# Fitting a nanobody to the helices of tubulin-specific chaperone A

How does a binder grip a surface where oily and charged side chains lie side by side? This helical site on tubulin-specific chaperone A from Dimargaritaceae mixes leucines, which favour burial, with arginines and acids, which are costly to strip of water. All structures and binding effects here are computed, not measured.

Target: MSLRDLTIKTNTLKRVLNDEQYYLKEAASQRTHIDKLRADGADEYVIRKQVEVLDETLNMLPDSKKRIAKAVEDLKTLMDTHPTTFKGSQELKKAQDVLGSINYDA

Starting nanobody: QVQLVESGGGLVQPGGSLRLSCAASGIFLSINDAGWYRQAPGKQRELVARSTWKGGTDYADSVKGRFTISRDNDKSTVYLQMNSLKPEDTAVYYCNIEYLNYRTGEYENSWGQGTQVTVSS

Numbering is sequential along each chain. Substitutions are always in the binder, and each round is compared with the best design so far.

## The loops along the helical face

Leu100, in the CDR3 loop, rests against target Arg31 and Ile34. Does glycine in its place favour complex formation?

Prediction: Strongly disfavoured, with no reliable bound arrangement. Removing the side chain probably leaves a packing gap.

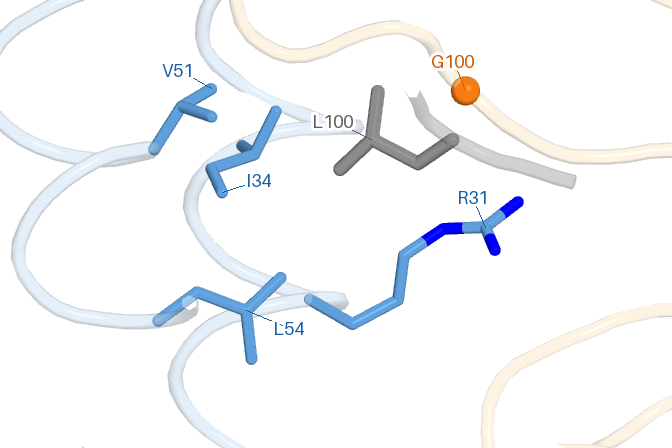
Glycine (orange) in place of Leu100 (gray), overlaid on the earlier pose beside target Arg31 and Ile34 (blue). Dashes in these pictures mark polar contacts in a single prediction; the description keeps to bonds found in a majority of the models.

Thr104 in CDR3 grazes target Arg38. What does glutamate in its place do to affinity?

Prediction: Lowers it sharply, leaving the binder's position uncertain. So faint a contact does not explain the loss.

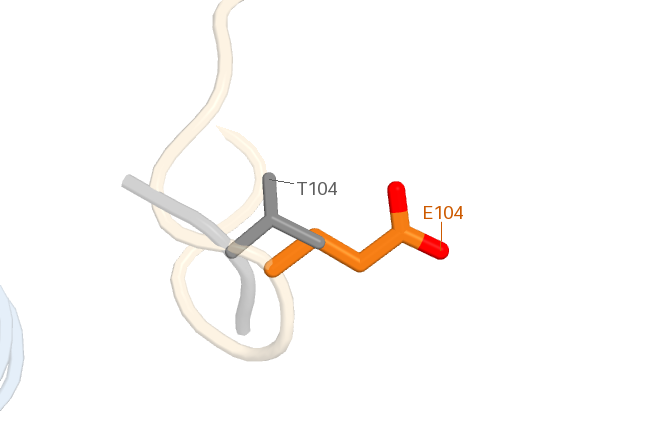
Glutamate in place of Thr104, with no target residue close enough to draw.

Ser30 in CDR1 brushes target Leu24, Trp53 in CDR2 covers target Ala28 and Arg31, and Tyr107 in CDR3 hydrogen-bonds to target Asp35 and leans on Arg38. Do alanine, phenylalanine and threonine in their respective places tighten or loosen the complex?

Prediction: They loosen it. Phe53 keeps tryptophan's partners, but Thr107 makes no lasting contact and binder Ile31 loses target Leu54. The missing tyrosine ring may contribute.

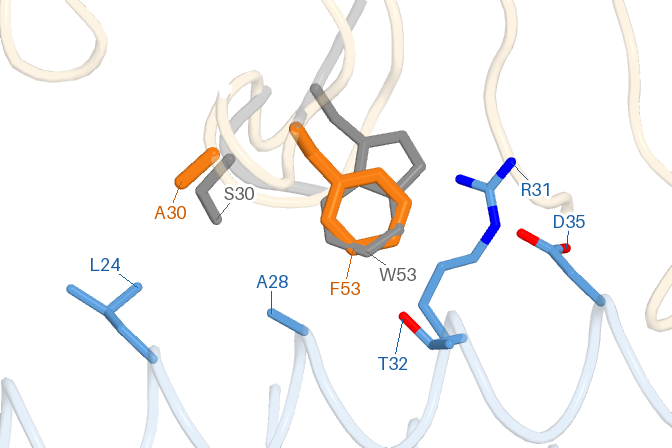
Phenylalanine and alanine in place of Trp53 and Ser30, near target Leu24, Ala28 and Arg31.

Binder Ile31 in CDR1 nestles among target Ala27, Arg31, Leu54 and Leu58, its backbone hydrogen-bonded to that arginine. Glu106 in CDR3 lies near the like-charged target Glu44. How do glutamine, glutamate and tyrosine in place of Ile31, Trp53 and Glu106 rate for binding?

Prediction: Very harmful, most likely. No convincing complex emerges, perhaps because two packing residues turn polar.

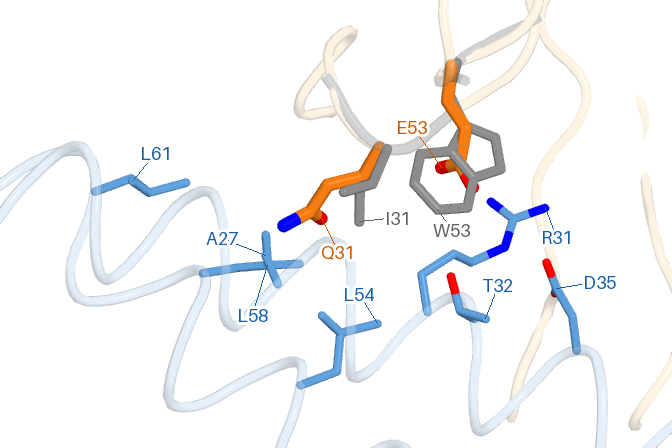
Glutamine and glutamate in place of Ile31 and Trp53, overlaid on the earlier pose near target Arg31 and Leu58.

Tyr102 in CDR3 lies against target Asp55. Is complex formation favoured by arginine in its place?

Prediction: Heavily disfavoured, without a dependable pose. Despite the nearby acid, the target's neighbouring nonpolar residues may accommodate a charge poorly.

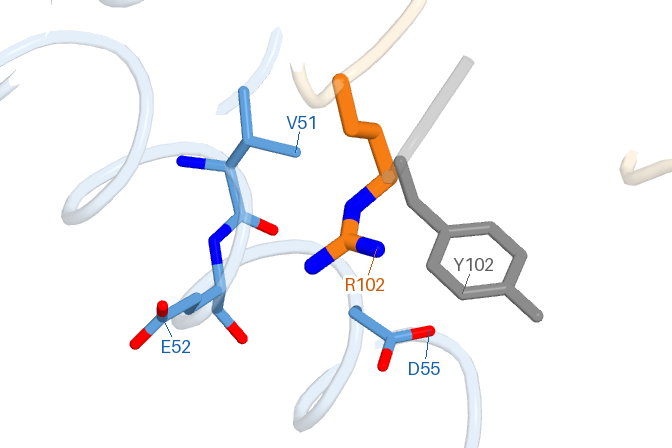
Arginine in place of Tyr102, overlaid on the earlier pose near target Val51 and Asp55.

What does isoleucine in place of Trp53, over target Ala28 and Arg31, do to affinity?

Prediction: Lowers it greatly, and the docking becomes uncertain. Hydrophobicity alone seems insufficient, and a flat ring may lie better along the arginine.

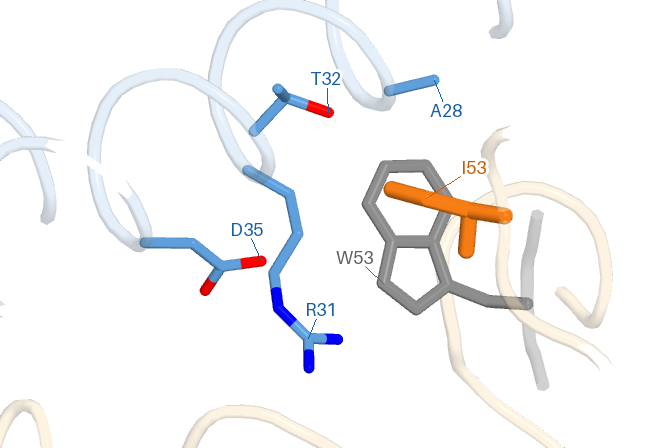
Isoleucine in place of Trp53, beside target Ala28 and Arg31.

Does serine in place of Tyr107, the partner of target Asp35 and Arg38, tighten or loosen the complex?

Prediction: It loosens it severely, leaving no clear pose. Serine keeps a hydroxyl but probably lacks the reach and packing surface.

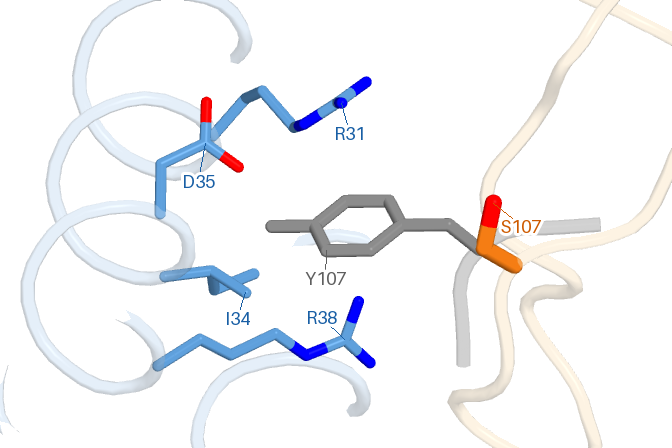
Serine in place of Tyr107, beside target Asp35 and Arg38.

## CDR1 at the leucines, CDR3 at the arginines

Phe28 in CDR1 contacts target Leu58 and Leu61, binder Ile31 shares that patch, and the backbone of Gly105 in CDR3 hydrogen-bonds to target Arg38. How do tyrosine, proline and aspartate in their respective places rate?

Prediction: Very harmful, most likely, with no trustworthy placement. Proline may distort CDR1, though its effect is not isolated.

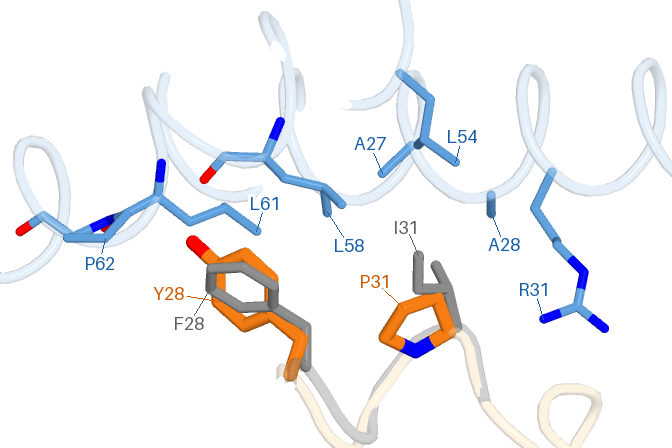
Proline and tyrosine in place of Ile31 and Phe28, overlaid on the earlier pose near target Arg31, Leu58 and Leu61.

Phe28, Trp53 and Gly105 reach target Leu58, Arg31 and Arg38 respectively. Do glutamine, asparagine and glutamine in their places favour complex formation?

Prediction: Strongly disfavoured, and the bound geometry is unresolved. Trading two rings for amides plausibly sacrifices nonpolar packing.

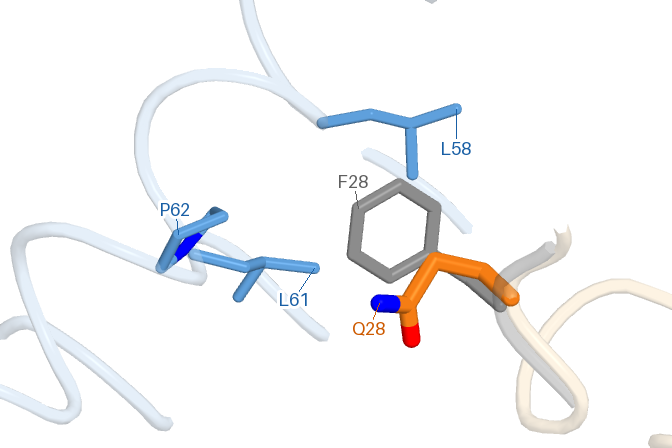
Glutamine in place of Phe28, overlaid on the earlier pose near target Leu58, Leu61 and Pro62.

Gly105 holds target Arg38 through its backbone. What does serine in its place do to affinity?

Prediction: Lowers it. That bond survives, but binder Asn32 loses its hydrogen bond to target Arg31. Adding a side chain may shift how the loops sit.

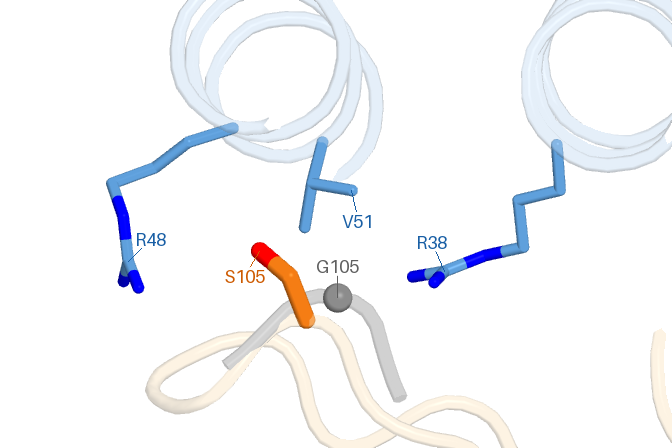
Serine in place of Gly105, near target Arg38, Arg48 and Val51.

Does proline in place of Leu100, against target Arg31 and Ile34, tighten or loosen the complex?

Prediction: It loosens it, though less than glycine does, and the pose is doubtful. Proline's ring may replace only part of leucine's bulk.

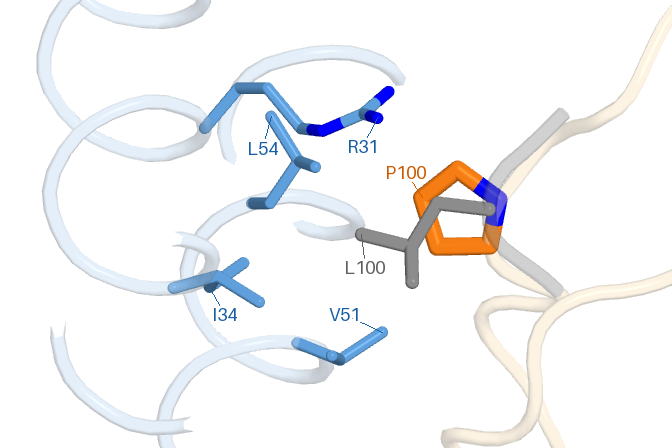
Proline in place of Leu100, beside target Arg31 and Ile34.

How does alanine in place of Ile31, amid target Ala27, Arg31, Leu54 and Leu58, rate for binding?

Prediction: Very harmful, most likely. No settled arrangement appears, suggesting that a methyl group cannot fill this space.

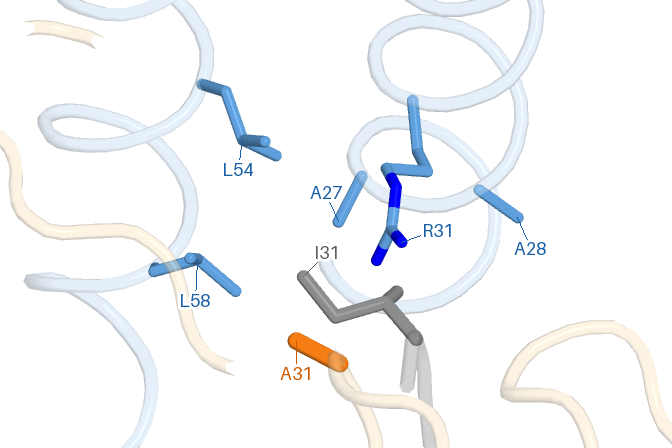
Alanine in place of Ile31, among target Ala27, Arg31, Leu54 and Leu58.

Is complex formation favoured by lysine in place of Thr104, at the fringe of target Arg38?

Prediction: Strongly disfavoured, with no credible docking. Both charges fare badly here, so threonine may matter for loop shape. The starting nanobody remains the best design so far.

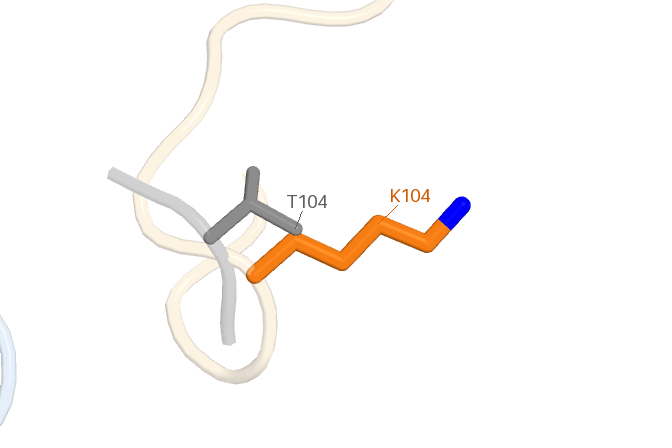
Lysine in place of Thr104, with no target residue close enough to draw.

Ser30 skims target Leu24, Ile31 sits against target Leu54 and Leu58, and Glu106 faces target Glu44. What do valine, valine and lysine in their respective places do to affinity?

Prediction: They raise it, and all three carry forward. Val30 lightly touches target Leu24, Leu58 and Leu61, while Val31 keeps isoleucine's contacts except target Leu54. Lys106 grazes target Arg38, and the binder's framework Asp74 now meets target Lys65. Relieved repulsion and broader nonpolar contact could both help, but no single substitution can take the credit.

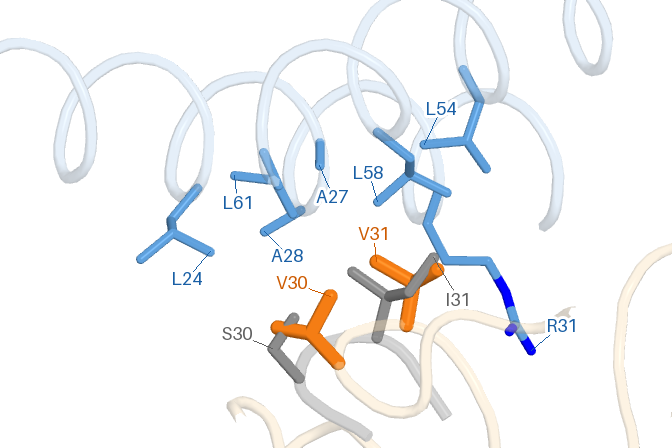
Valines in place of Ile31 and Ser30, near target Leu24, Ala27, Arg31 and Leu58.

## Along CDR3

Does arginine in place of the new Lys106, just touching target Arg38, tighten or loosen the complex?

Prediction: Neither, to any clear degree, so lysine stays. Arg106 sits near the like charge of target Arg38, and the two basic side chains seem interchangeable here.

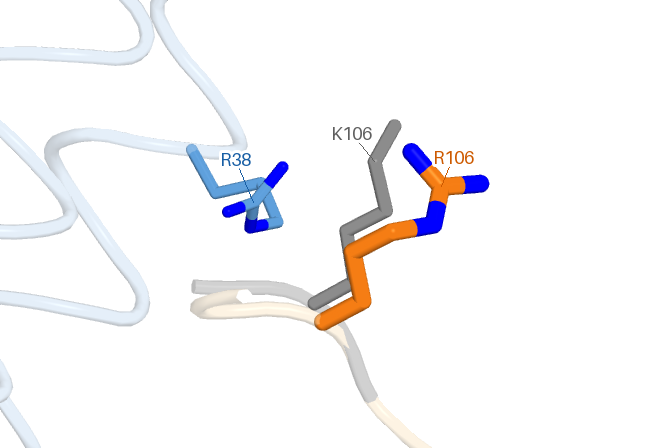
Arginine in place of Lys106, beside target Arg38.

Asn101 brushes target Val51, Arg103 skims target Arg48, and Thr104 now grazes target Glu44 and Arg48. How do tryptophan, phenylalanine and glutamine in their respective places rate?

Prediction: Very harmful, most likely. Trp101 and Gln104 find no stable partner, Phe103 still skims target Arg48, and Tyr107 gains a hydrogen bond to target Arg31. These contacts hardly explain the loss, which may reflect altered loop shape.

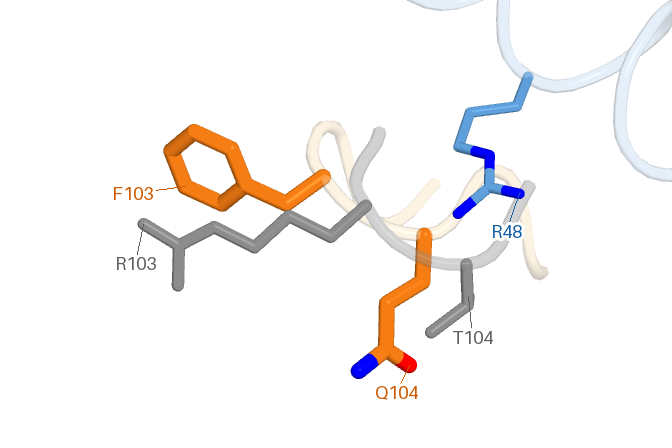
Glutamine and phenylalanine in place of Thr104 and Arg103, near target Arg48.

Tyr107 bonds to target Asp35 and rests on target Arg38. Does phenylalanine in its place favour or disfavour complex formation?

Prediction: Neither; formation is essentially unaffected, and tyrosine stays. Phe107 lies against target Arg31 and Arg38, while binder Asp74 loses target Lys65. Set beside serine's result, this suggests that the ring matters more than the hydroxyl.

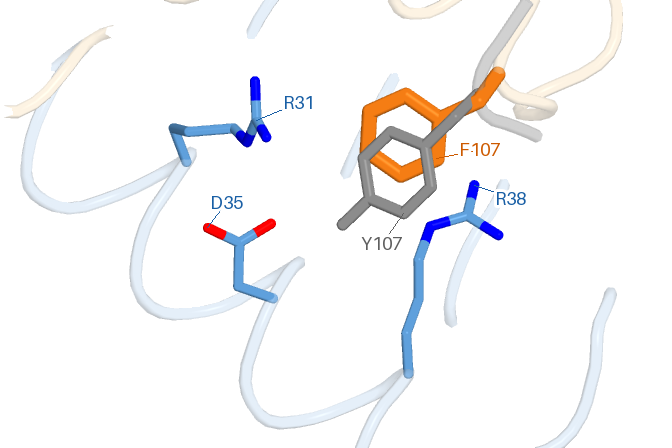
Phenylalanine in place of Tyr107, near target Arg31, Asp35 and Arg38.

What does leucine in place of Tyr102, against target Asp55, do to affinity?

Prediction: Raises it, and the substitution is kept. Leu102 retains target Asp55 and adds Val51, Leu54 and Leu58. A compact, branched hydrocarbon probably fits this patch better than tyrosine or arginine.

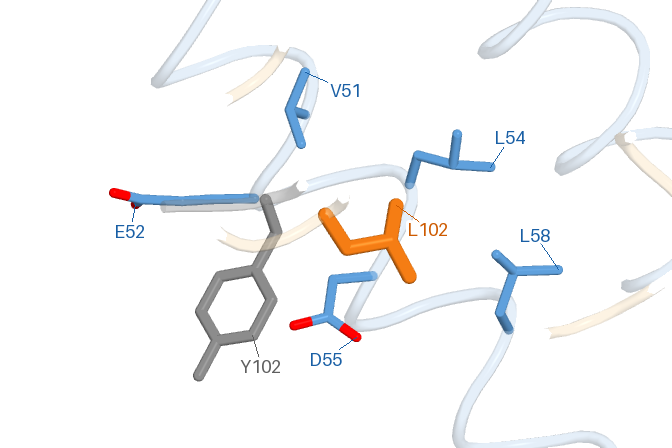
Leucine in place of Tyr102, among target Val51, Leu54, Asp55 and Leu58.

## What this target wants

The best design overall carries Val30, Val31, Leu102 and Lys106. It is predicted to bind far better than the start, with moderate confidence in its modelled interface.

Final nanobody: QVQLVESGGGLVQPGGSLRLSCAASGIFLVVNDAGWYRQAPGKQRELVARSTWKGGTDYADSVKGRFTISRDNDKSTVYLQMNSLKPEDTAVYYCNIEYLNLRTGKYENSWGQGTQVTVSS

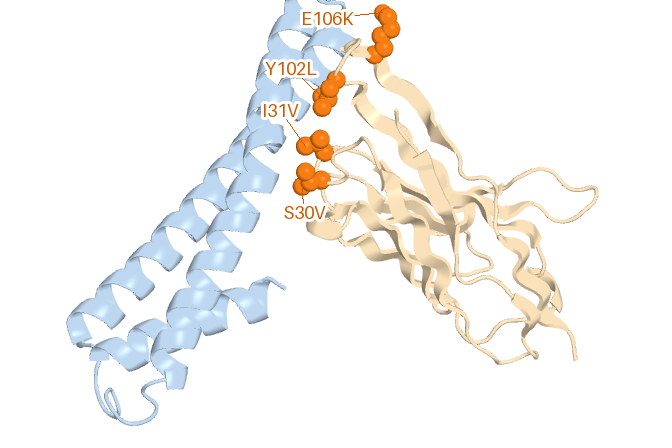
The final complex, with the target pale blue, the binder pale orange and the substituted side chains as orange spheres.

The predictions favour nonpolar packing despite the site's many charges. On the binder, that means valine or isoleucine at 31, leucines at 100 and 102, and aromatic rings against the target's arginines: tryptophan at 53, and tyrosine or phenylalanine at 107. Phe28 also covers target Leu58, though it is never varied alone. Asn32 and the backbones of Val31, Arg103 and Gly105 supply hydrogen bonds to target Arg31, Arg48 and Arg38, and Asp74 forms a salt bridge with target Lys65.

The predictions also favour keeping binder Thr104 and Gly105, and accept lysine or arginine at 106. They argue against tiny side chains at 31, 100 or 107, losing the ring at 53, arginine at 102, and either charge at 104.